A nanobody against the transcription termination protein NusA

The surface covered by this nanobody was built around a strand near the C-terminal end of its target, the probable transcription termination protein NusA from Nitrososphaerota. Nonpolar side chains and accessible backbone groups lay along the strand, with helices and loops beside it. All structures here were computed, and each change in binding reflects how a structure prediction model rated the variant's interface, so nothing was measured.

Target sequence, possibly a single domain of the protein: MTDEEIKLTEREMRLVSLFQSYTGATVLDCLADDDQIVFLVREGEFGRAIGKKGVKIQELSNLLKKRLKVVEYCGDAASFLSNAVKPAKAREVKIVPGKDGQLTAIIRVDPEDKAMVIGRGGRNVGIVRRMAKRHFKIERVVIE

Starting nanobody sequence: EVQLVESGGGLVQAGGSLRLSCVASGIIVSRNNMAWYRQPPGNERDWVATIVGRLISYADSVKGRFTVSRDNAKNTLYLQMNSLEPEDTATYYCWDVQNKIWGQGTLVTVSS

Modelled complex:
Amino acid sequence: MTDEEIKLTEREMRLVSLFQSYTGATVLDCLADDDQIVFLVREGEFGRAIGKKGVKIQELSNLLKKRLKVVEYCGDAASFLSNAVKPAKAREVKIVPGKDGQLTAIIRVDPEDKAMVIGRGGRNVGIVRRMAKRHFKIERVVIE
Amino acid sequence: EVQLVESGGGLVQAGGSLRLSCVASGIIVSRNNMAWYRQPPGNERDWVATIVGRLISYADSVKGRFTVSRDNAKNTLYLQMNSLEPEDTATYYCWDVQNKIWGQGTLVTVSS
Repeated sequence: MTDEEIKLTEREMRLVSLFQSYTGATVLDCLADDDQIVFLVREGEFGRAIGKKGVKIQELSNLLKKRLKVVEYCGDAASFLSNAVKPAKAREVKIVPGKDGQLTAIIRVDPEDKAMVIGRGGRNVGIVRRMAKRHFKIERVVIE
Repeated sequence: EVQLVESGGGLVQAGGSLRLSCVASGIIVSRNNMAWYRQPPGNERDWVATIVGRLISYADSVKGRFTVSRDNAKNTLYLQMNSLEPEDTATYYCWDVQNKIWGQGTLVTVSS
């Protein structure tokens, strides 16, 4: 389902509530797996969410015993995807059709960052794909 | 139901320009991911451009010569084609990615 409605699990809602209380930032989406929790925050609230030099996020990460990542929402697909792959720099974002006419985002990064952006077992790029699908109806993400 | 109607095709000399229109009903063009394709005579459809919000991506063969725009009040997607070459001769289609709907197509013929 790729409509505008985002449905969160009970666990995700509790994580969102804790994050919002701790940081003061507004969360638009939350994606968690065994290793990490990714919070999508309102545009303009990234600094509030992470705190000076990332201190707020590190403290919350220690409390939850999970890696935390904050992605800043942007209504522009290229900017959103660029934010999603940080700290890697998105050198180019292009949206092309796949074999069934569904859309693929091709995000070019520096070669030394590619493995980090993809993550072990594709875990990191899988989260980027889930956000791209939920928020922009882009079915696939390829890191080049 | 969803309907896409292309228009604006015709015969034009090489170096010329045309603007194609895709008028939509049953969807709001600005809310849907859209694309332009073209089908040269006797060949398969080729991708031309993809439109996701303000992000427009072009096939290399048309980059710099073709420009996509929208008129939201008219629920219409445009393809401005400049510096046309005989190789641009094709039937041009708009495509609604979410609903998987093609328009009927509009024929562009570029003569030398």

Residues are numbered sequentially along each chain, without an antibody numbering scheme. At the start, the binder's CDR2 lay along the target strand, with Thr50, Val52, Leu55 and Ser57 gathered around the target's Ile95. Asn33 in CDR1 and Val97 in CDR3 met the target's Leu103, while the framework residues Tyr37 and Trp47 covered its Pro97. Every mutation below was made in the binder, and each variant was built on and compared with the running best, initially this starting design.

1. R54K left computed binding about where it was. The binder's Arg54, in CDR2, only grazed Asp76 in a target loop, and lysine did the same. Both side chains are long and positively charged, so the exchange probably mattered little at so marginal a contact. The starting design remained the running best.

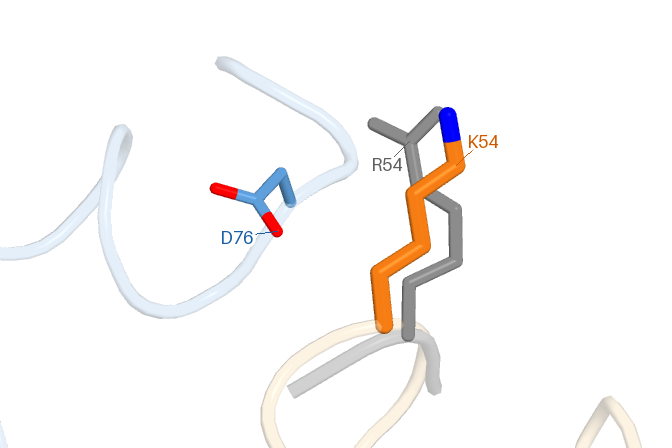
R54K near the target's Asp76, with the old side chain in gray, the new one in orange and target residues in blue. Each close-up shows one of several predicted models, with close polar atoms joined by dashes; the text follows the consensus of the predictions, so the two can differ.

2. With R54K/S57D/V97P, predicted affinity fell sharply. The binder's Ser57 had touched the target's Ile95 and hydrogen-bonded to its backbone, and Val97 had rested against the target's Leu103. The model could not place the variant reliably, leaving no new contacts to interpret. Since R54K was neutral alone, suspicion fell on the other mutations: aspartate brings a charge that is costly to bury, and proline restricts a loop's backbone. Their effects could not be separated.

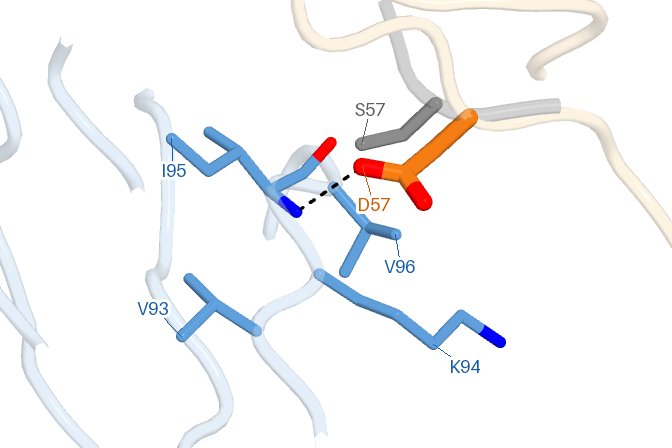
S57D with the target's Val93, Lys94, Ile95 and Val96.

3. T50L was predicted to impair binding severely. In CDR2, Thr50 had hydrogen-bonded to the backbone of the target's Ile95 and touched both Ile95 and Leu103. With leucine, no dependable binding arrangement emerged. Leucine is larger and lacks a hydroxyl group, which suggests that this position needed a small side chain, a polar one, or both, despite its nonpolar neighbors.

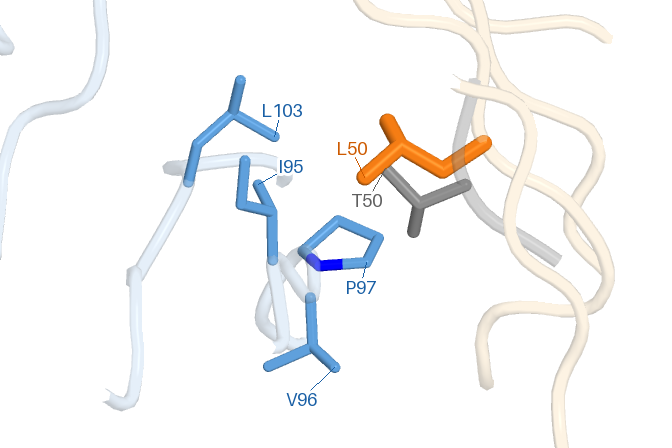
T50L with the target's Ile95, Val96, Pro97 and Leu103.

4. V52I/R54K/L55Q came out far behind in the prediction. The binder's Val52 and Leu55 had both lain against the target's Ile95, with Leu55 also reaching Ala78 in a helix. The variant's position on the target was uncertain. Extra bulk at 52 or a long polar side chain at 55 may have disturbed this cluster, but neither was tested alone.

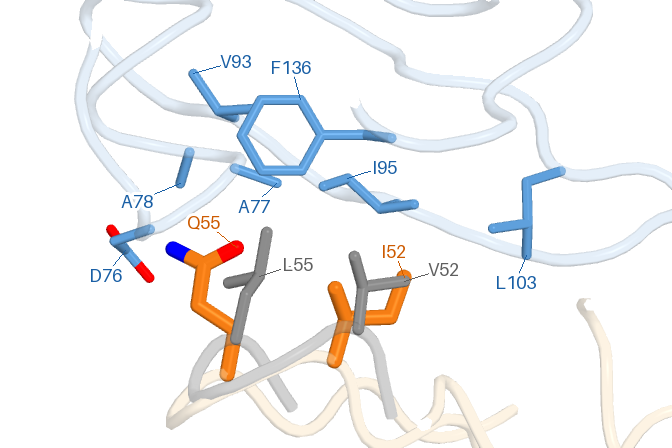
L55Q and V52I among target residues including Ala78, Val93, Ile95 and Leu103.

5. Computed binding went down steeply with T50M/S57L/Q98E, and the model found no convincing complex. The binder's Thr50 and Ser57 had each offered a hydroxyl group to the backbone of the target's Ile95, which methionine and leucine cannot do. Gln98, in CDR3, had leaned on the target's Lys137. Glutamate might complement that lysine, but any such benefit could not be seen in this combination.

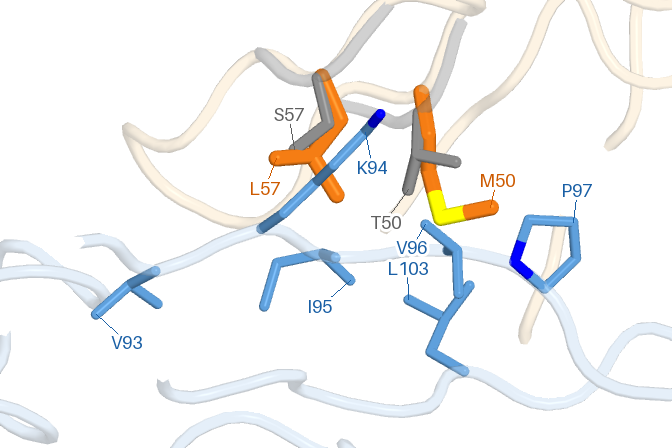
T50M and S57L, overlaid on the earlier design's pose, with the target's Val93 through Pro97 and Leu103.

6. L55V caused a large drop in predicted affinity. The binder's Leu55 had spanned the target's Ala78 and Ile95, whereas the valine variant had no well-defined placement. Valine is also nonpolar, but it is shorter and branches right next to the backbone. Reach or shape therefore seemed to matter here more than hydrophobicity alone.

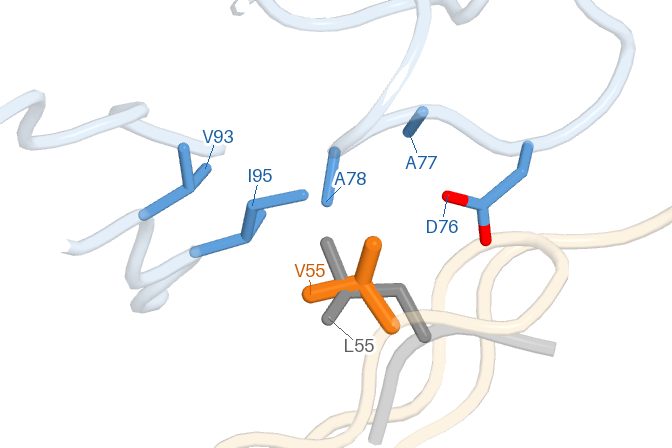
L55V with the target's Asp76, Ala77, Ala78, Val93 and Ile95.

7. For V52I/S57R/V97F, the prediction was much weaker binding. All the new side chains were larger than those they replaced, at binder positions 52 and 57 beside the target's Ile95 and at 97 beside its Leu103. Crowding was one possible cause, as was bringing arginine near the target's Lys94. Without a trustworthy model of the complex, no single mutation could be blamed, and the starting design still stood.

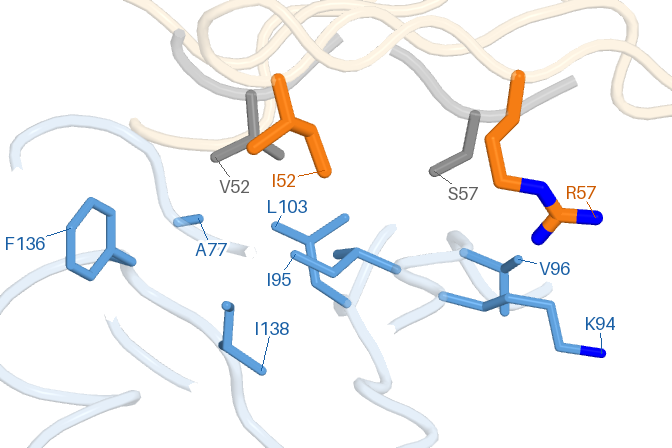
V52I and S57R with target residues including Lys94, Ile95, Val96 and Leu103.

8. V97F on its own was predicted to improve binding. Like valine, the phenylalanine in CDR3 sat against the target's Leu103, and its broad ring plausibly covered that nonpolar side chain better. Elsewhere, the binder's Tyr37 lost contact with the target's Pro97, Trp47 with Lys94, and Thr50 with the Ile95 side chain, so the contacts alone did not fully explain the gain. The result also showed how a useful mutation can be hidden in a losing combination. This variant became the running best.

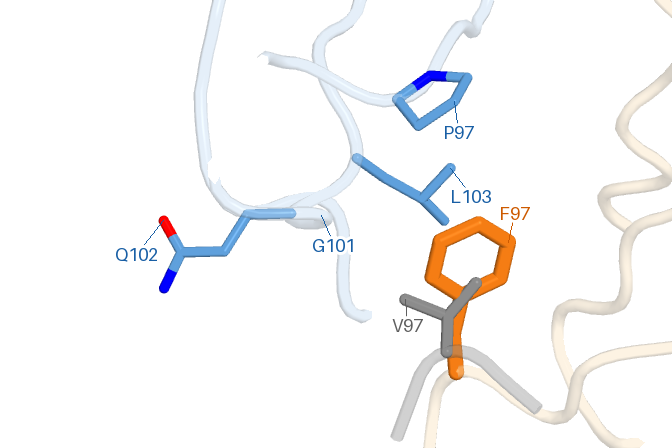
V97F with the target's Pro97, Gly101, Gln102 and Leu103.

9. Predicted affinity rose with L55N/S57N. In the running best, the binder's Leu55 had touched the target's Ala78, Val93 and Ile95, and Asn55 kept only Ile95. Asn57 preserved serine's hydrogen bond to the Ile95 backbone and added contact with the target's Val96, while the binder's Val52 now reached Leu103. Asparagine's compact amide can both donate and accept hydrogen bonds, a reasonable match for an exposed strand. The credit belonged to the pair, and both mutations were carried forward.

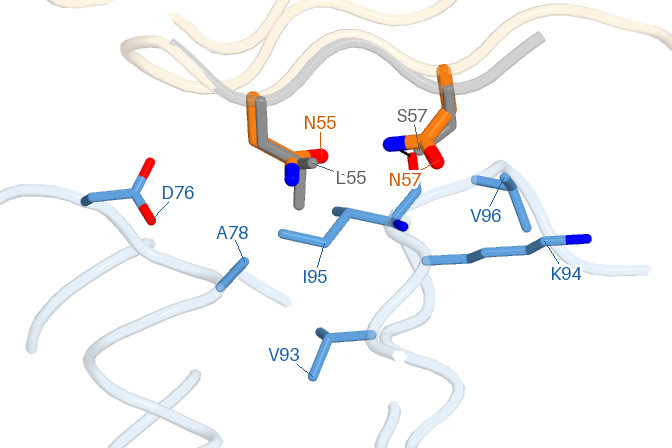
L55N and S57N with the target's Asp76, Ala78 and Val93 through Val96.

10. R31N made no appreciable difference to computed binding. The binder's Arg31, in CDR1, had brushed Met1 at the target's N terminus, and asparagine made no lasting contact. Chain ends are often mobile, so this interaction probably contributed little. The mutation was not kept.

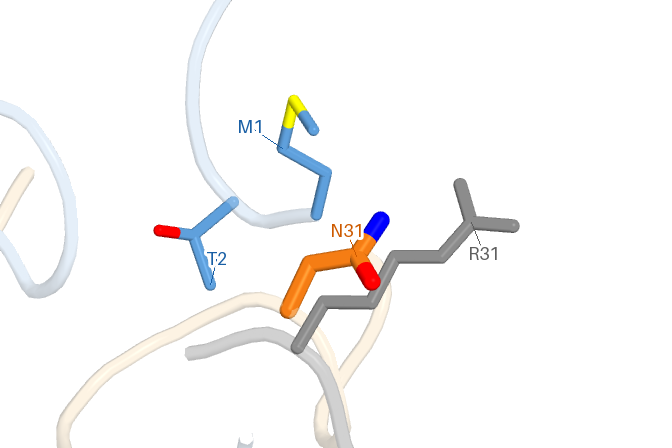
R31N near the target's Met1 and Thr2.

11. N33H/R54K/Y58H came out ahead in the prediction. The binder's His33 did what Asn33 had done, touching the target's Leu103 and hydrogen-bonding to the backbone of Phe136. Position 58 had no stable contact in either the running best or the variant. The visible gains lay elsewhere in CDR2: where Arg54 had only skimmed the target's Asp76, Lys54 settled against it and formed a hydrogen bond through its own backbone. The binder's Asn55 also gained contact with Ala78 and hydrogen bonds to the backbone of Val93 and Ile95, although Val52 let go of Leu103. The loop seemed better seated, but R54K had been neutral earlier and no one mutation could be credited. All three entered the running best.

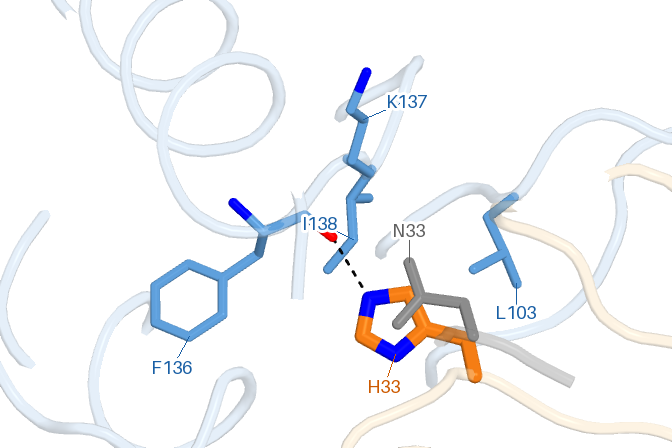
N33H with the target's Leu103, Phe136, Lys137 and Ile138.

12. After R31S, predicted affinity was essentially unchanged. The binder's Arg31 had by now formed a hydrogen bond with the target's Met1, backbone to backbone, and serine held no consistent contact. As with R31N, giving up the target's N terminus appeared to cost little. The running best kept its arginine.

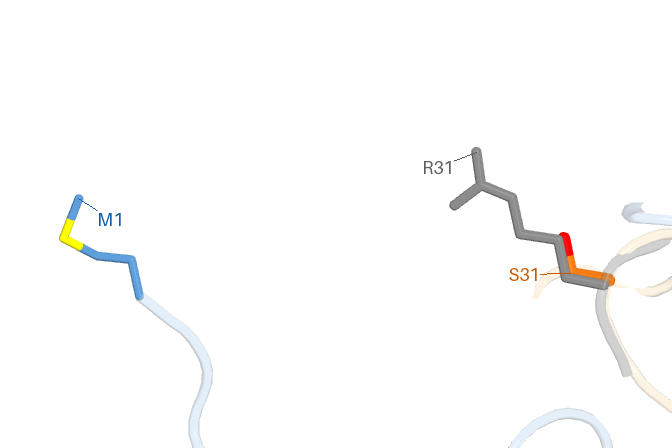
R31S near the target's Met1.

13. T50R sent computed binding far down. In the running best, the binder's Thr50 lay only lightly against the target's Ile95, Val96, Pro97 and Leu103, yet the arginine variant could not be docked with any certainty. A long, charged side chain probably had no room among these nonpolar residues. Taken with T50L, this suggested that small size mattered at 50 even when direct contacts were faint.

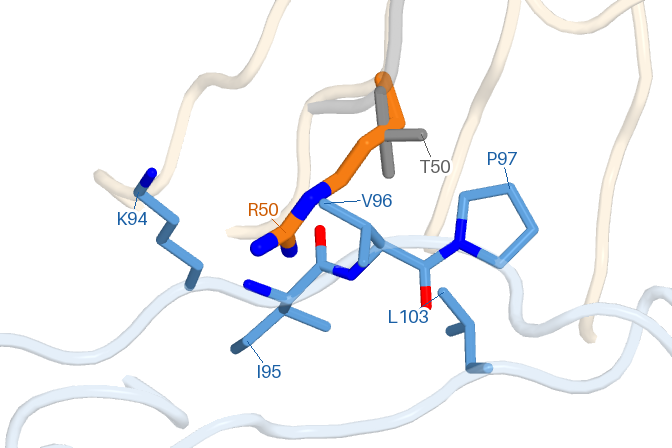
T50R, overlaid on the earlier design's pose, with the target's Lys94 through Pro97 and Leu103.

14. V52L/K54G/N55L fell well behind in the prediction, with no settled binding mode. The mutations enlarged the binder's residue 52 beside the target's Ile95, removed the side chain that had rested on Asp76, and took away the amide that had bonded to the backbone of Val93 and Ile95. Leucine had been tolerated at 55 in earlier designs, so the cause may have lain in the accompanying mutations or in the changed surroundings.

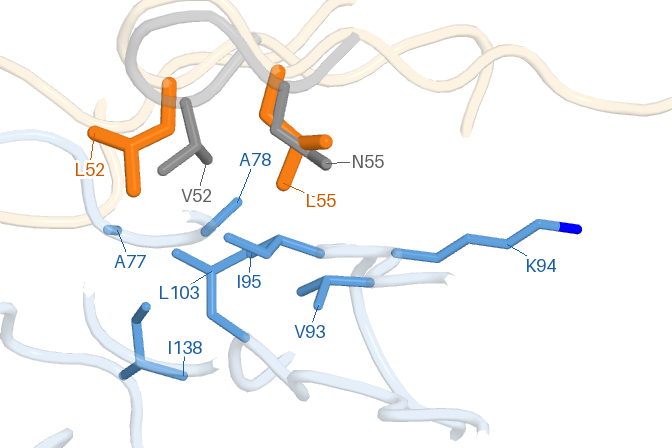
N55L and V52L, overlaid on the earlier design's pose, with target residues including Ala78, Val93, Ile95 and Leu103.

15. G53K/N55Q/F97Y was predicted to weaken binding greatly. The binder's Gly53 had been just within reach of the target's Asp76, while Lys53 lay against Phe136, and neighboring Lys54 lost its hold on Asp76. Gln55 kept the bond to the Val93 backbone and the contact with Ile95, but lost Ala78 and the bond to the Ile95 backbone. Tyr97 retained the target's Leu103 but not its Pro97, which Phe97 had also reached by this stage. New contacts from the binder's His33 to Lys137 and Val52 to Leu103 evidently did not compensate. A shift of CDR2 was a plausible explanation, though the mutations were not separated.

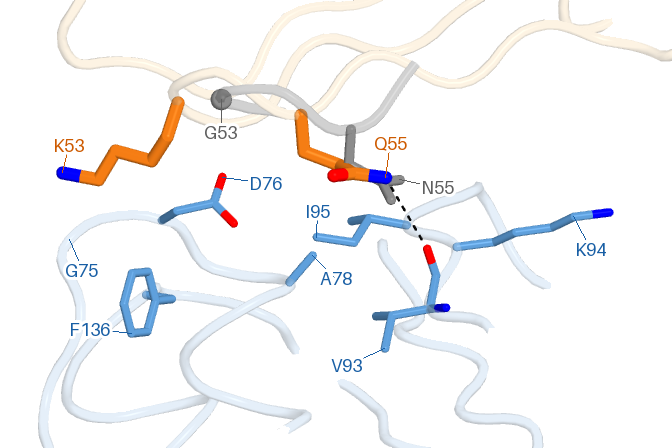
N55Q and G53K with target residues including Asp76, Ala78, Val93, Ile95 and Phe136.

16. With N32M/V52W/K54H, predicted affinity dropped a long way, and the complex could not be modelled reliably. The binder's Asn32, in CDR1, had no regular partner on the target, whereas Val52 had rested on Ile95 and Lys54 had engaged Asp76. Tryptophan may have been too bulky for position 52. Every enlargement there had accompanied a large loss, though always alongside other mutations.

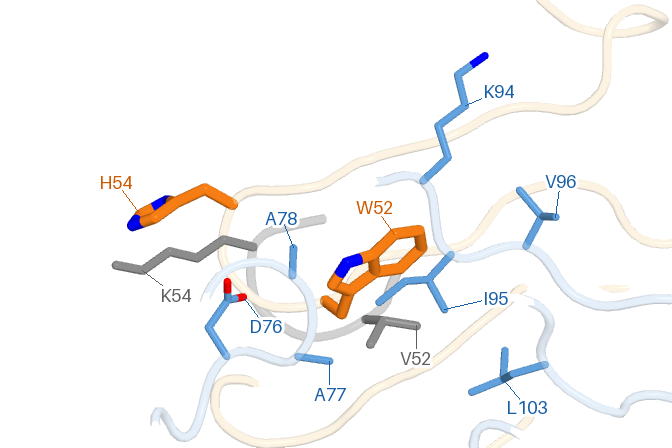
V52W and K54H with target residues including Asp76, Ala78, Ile95 and Leu103.

The best design overall was variant 11, which carried N33H/R54K/L55N/S57N/Y58H/V97F. Its computed binding was far better than that of the starting design, and its interface was predicted with confidence.

Final nanobody sequence: EVQLVESGGGLVQAGGSLRLSCVASGIIVSRNHMAWYRQPPGNERDWVATIVGKNINHADSVKGRFTVSRDNAKNTLYLQMNSLEPEDTATYYCWDFQNKIWGQGTLVTVSS

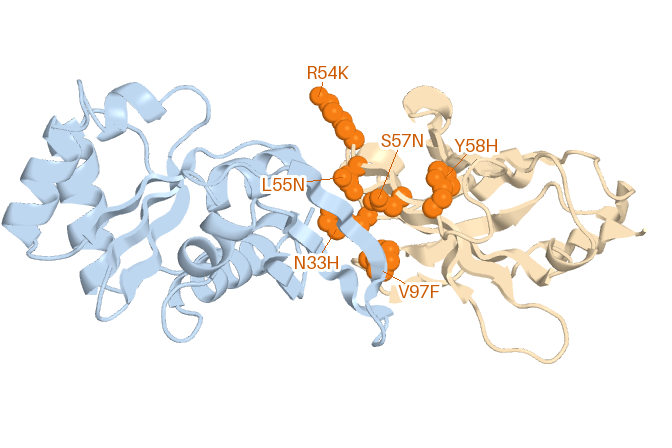
The whole final complex, with the target in pale blue, the binder in pale orange and the side chains that differ from the start as orange spheres.

The predictions favored a binder that combined hydrogen bonds to the target's strand backbone with nonpolar cover for Ile95, Val96, Pro97 and Leu103. Compact amides at binder positions 55 and 57 supplied the bonds to Val93 and Ile95. The cover came from Val52 on Ile95, Trp47 on Val96 and Pro97, and an aromatic ring at binder position 97 on Pro97 and Leu103, with V97F the only gain traced to a single mutation. Around this center, the binder's His33 bonded to the target's Phe136 backbone, Lys54 met Asp76, and Gln98 met Lys137, while position 31 tolerated substitution.

The clearest things to avoid, according to the predictions, were a larger side chain at binder position 50 and valine at 55. Evidence from combined mutations also argued, less firmly, against extra bulk at 52 or 53, glutamine at 55, and a charged or bulky nonpolar residue at 57. Overall, the model preferred a close-fitting CDR2 along the target strand and a larger nonpolar side chain where CDR3 met the target's Leu103.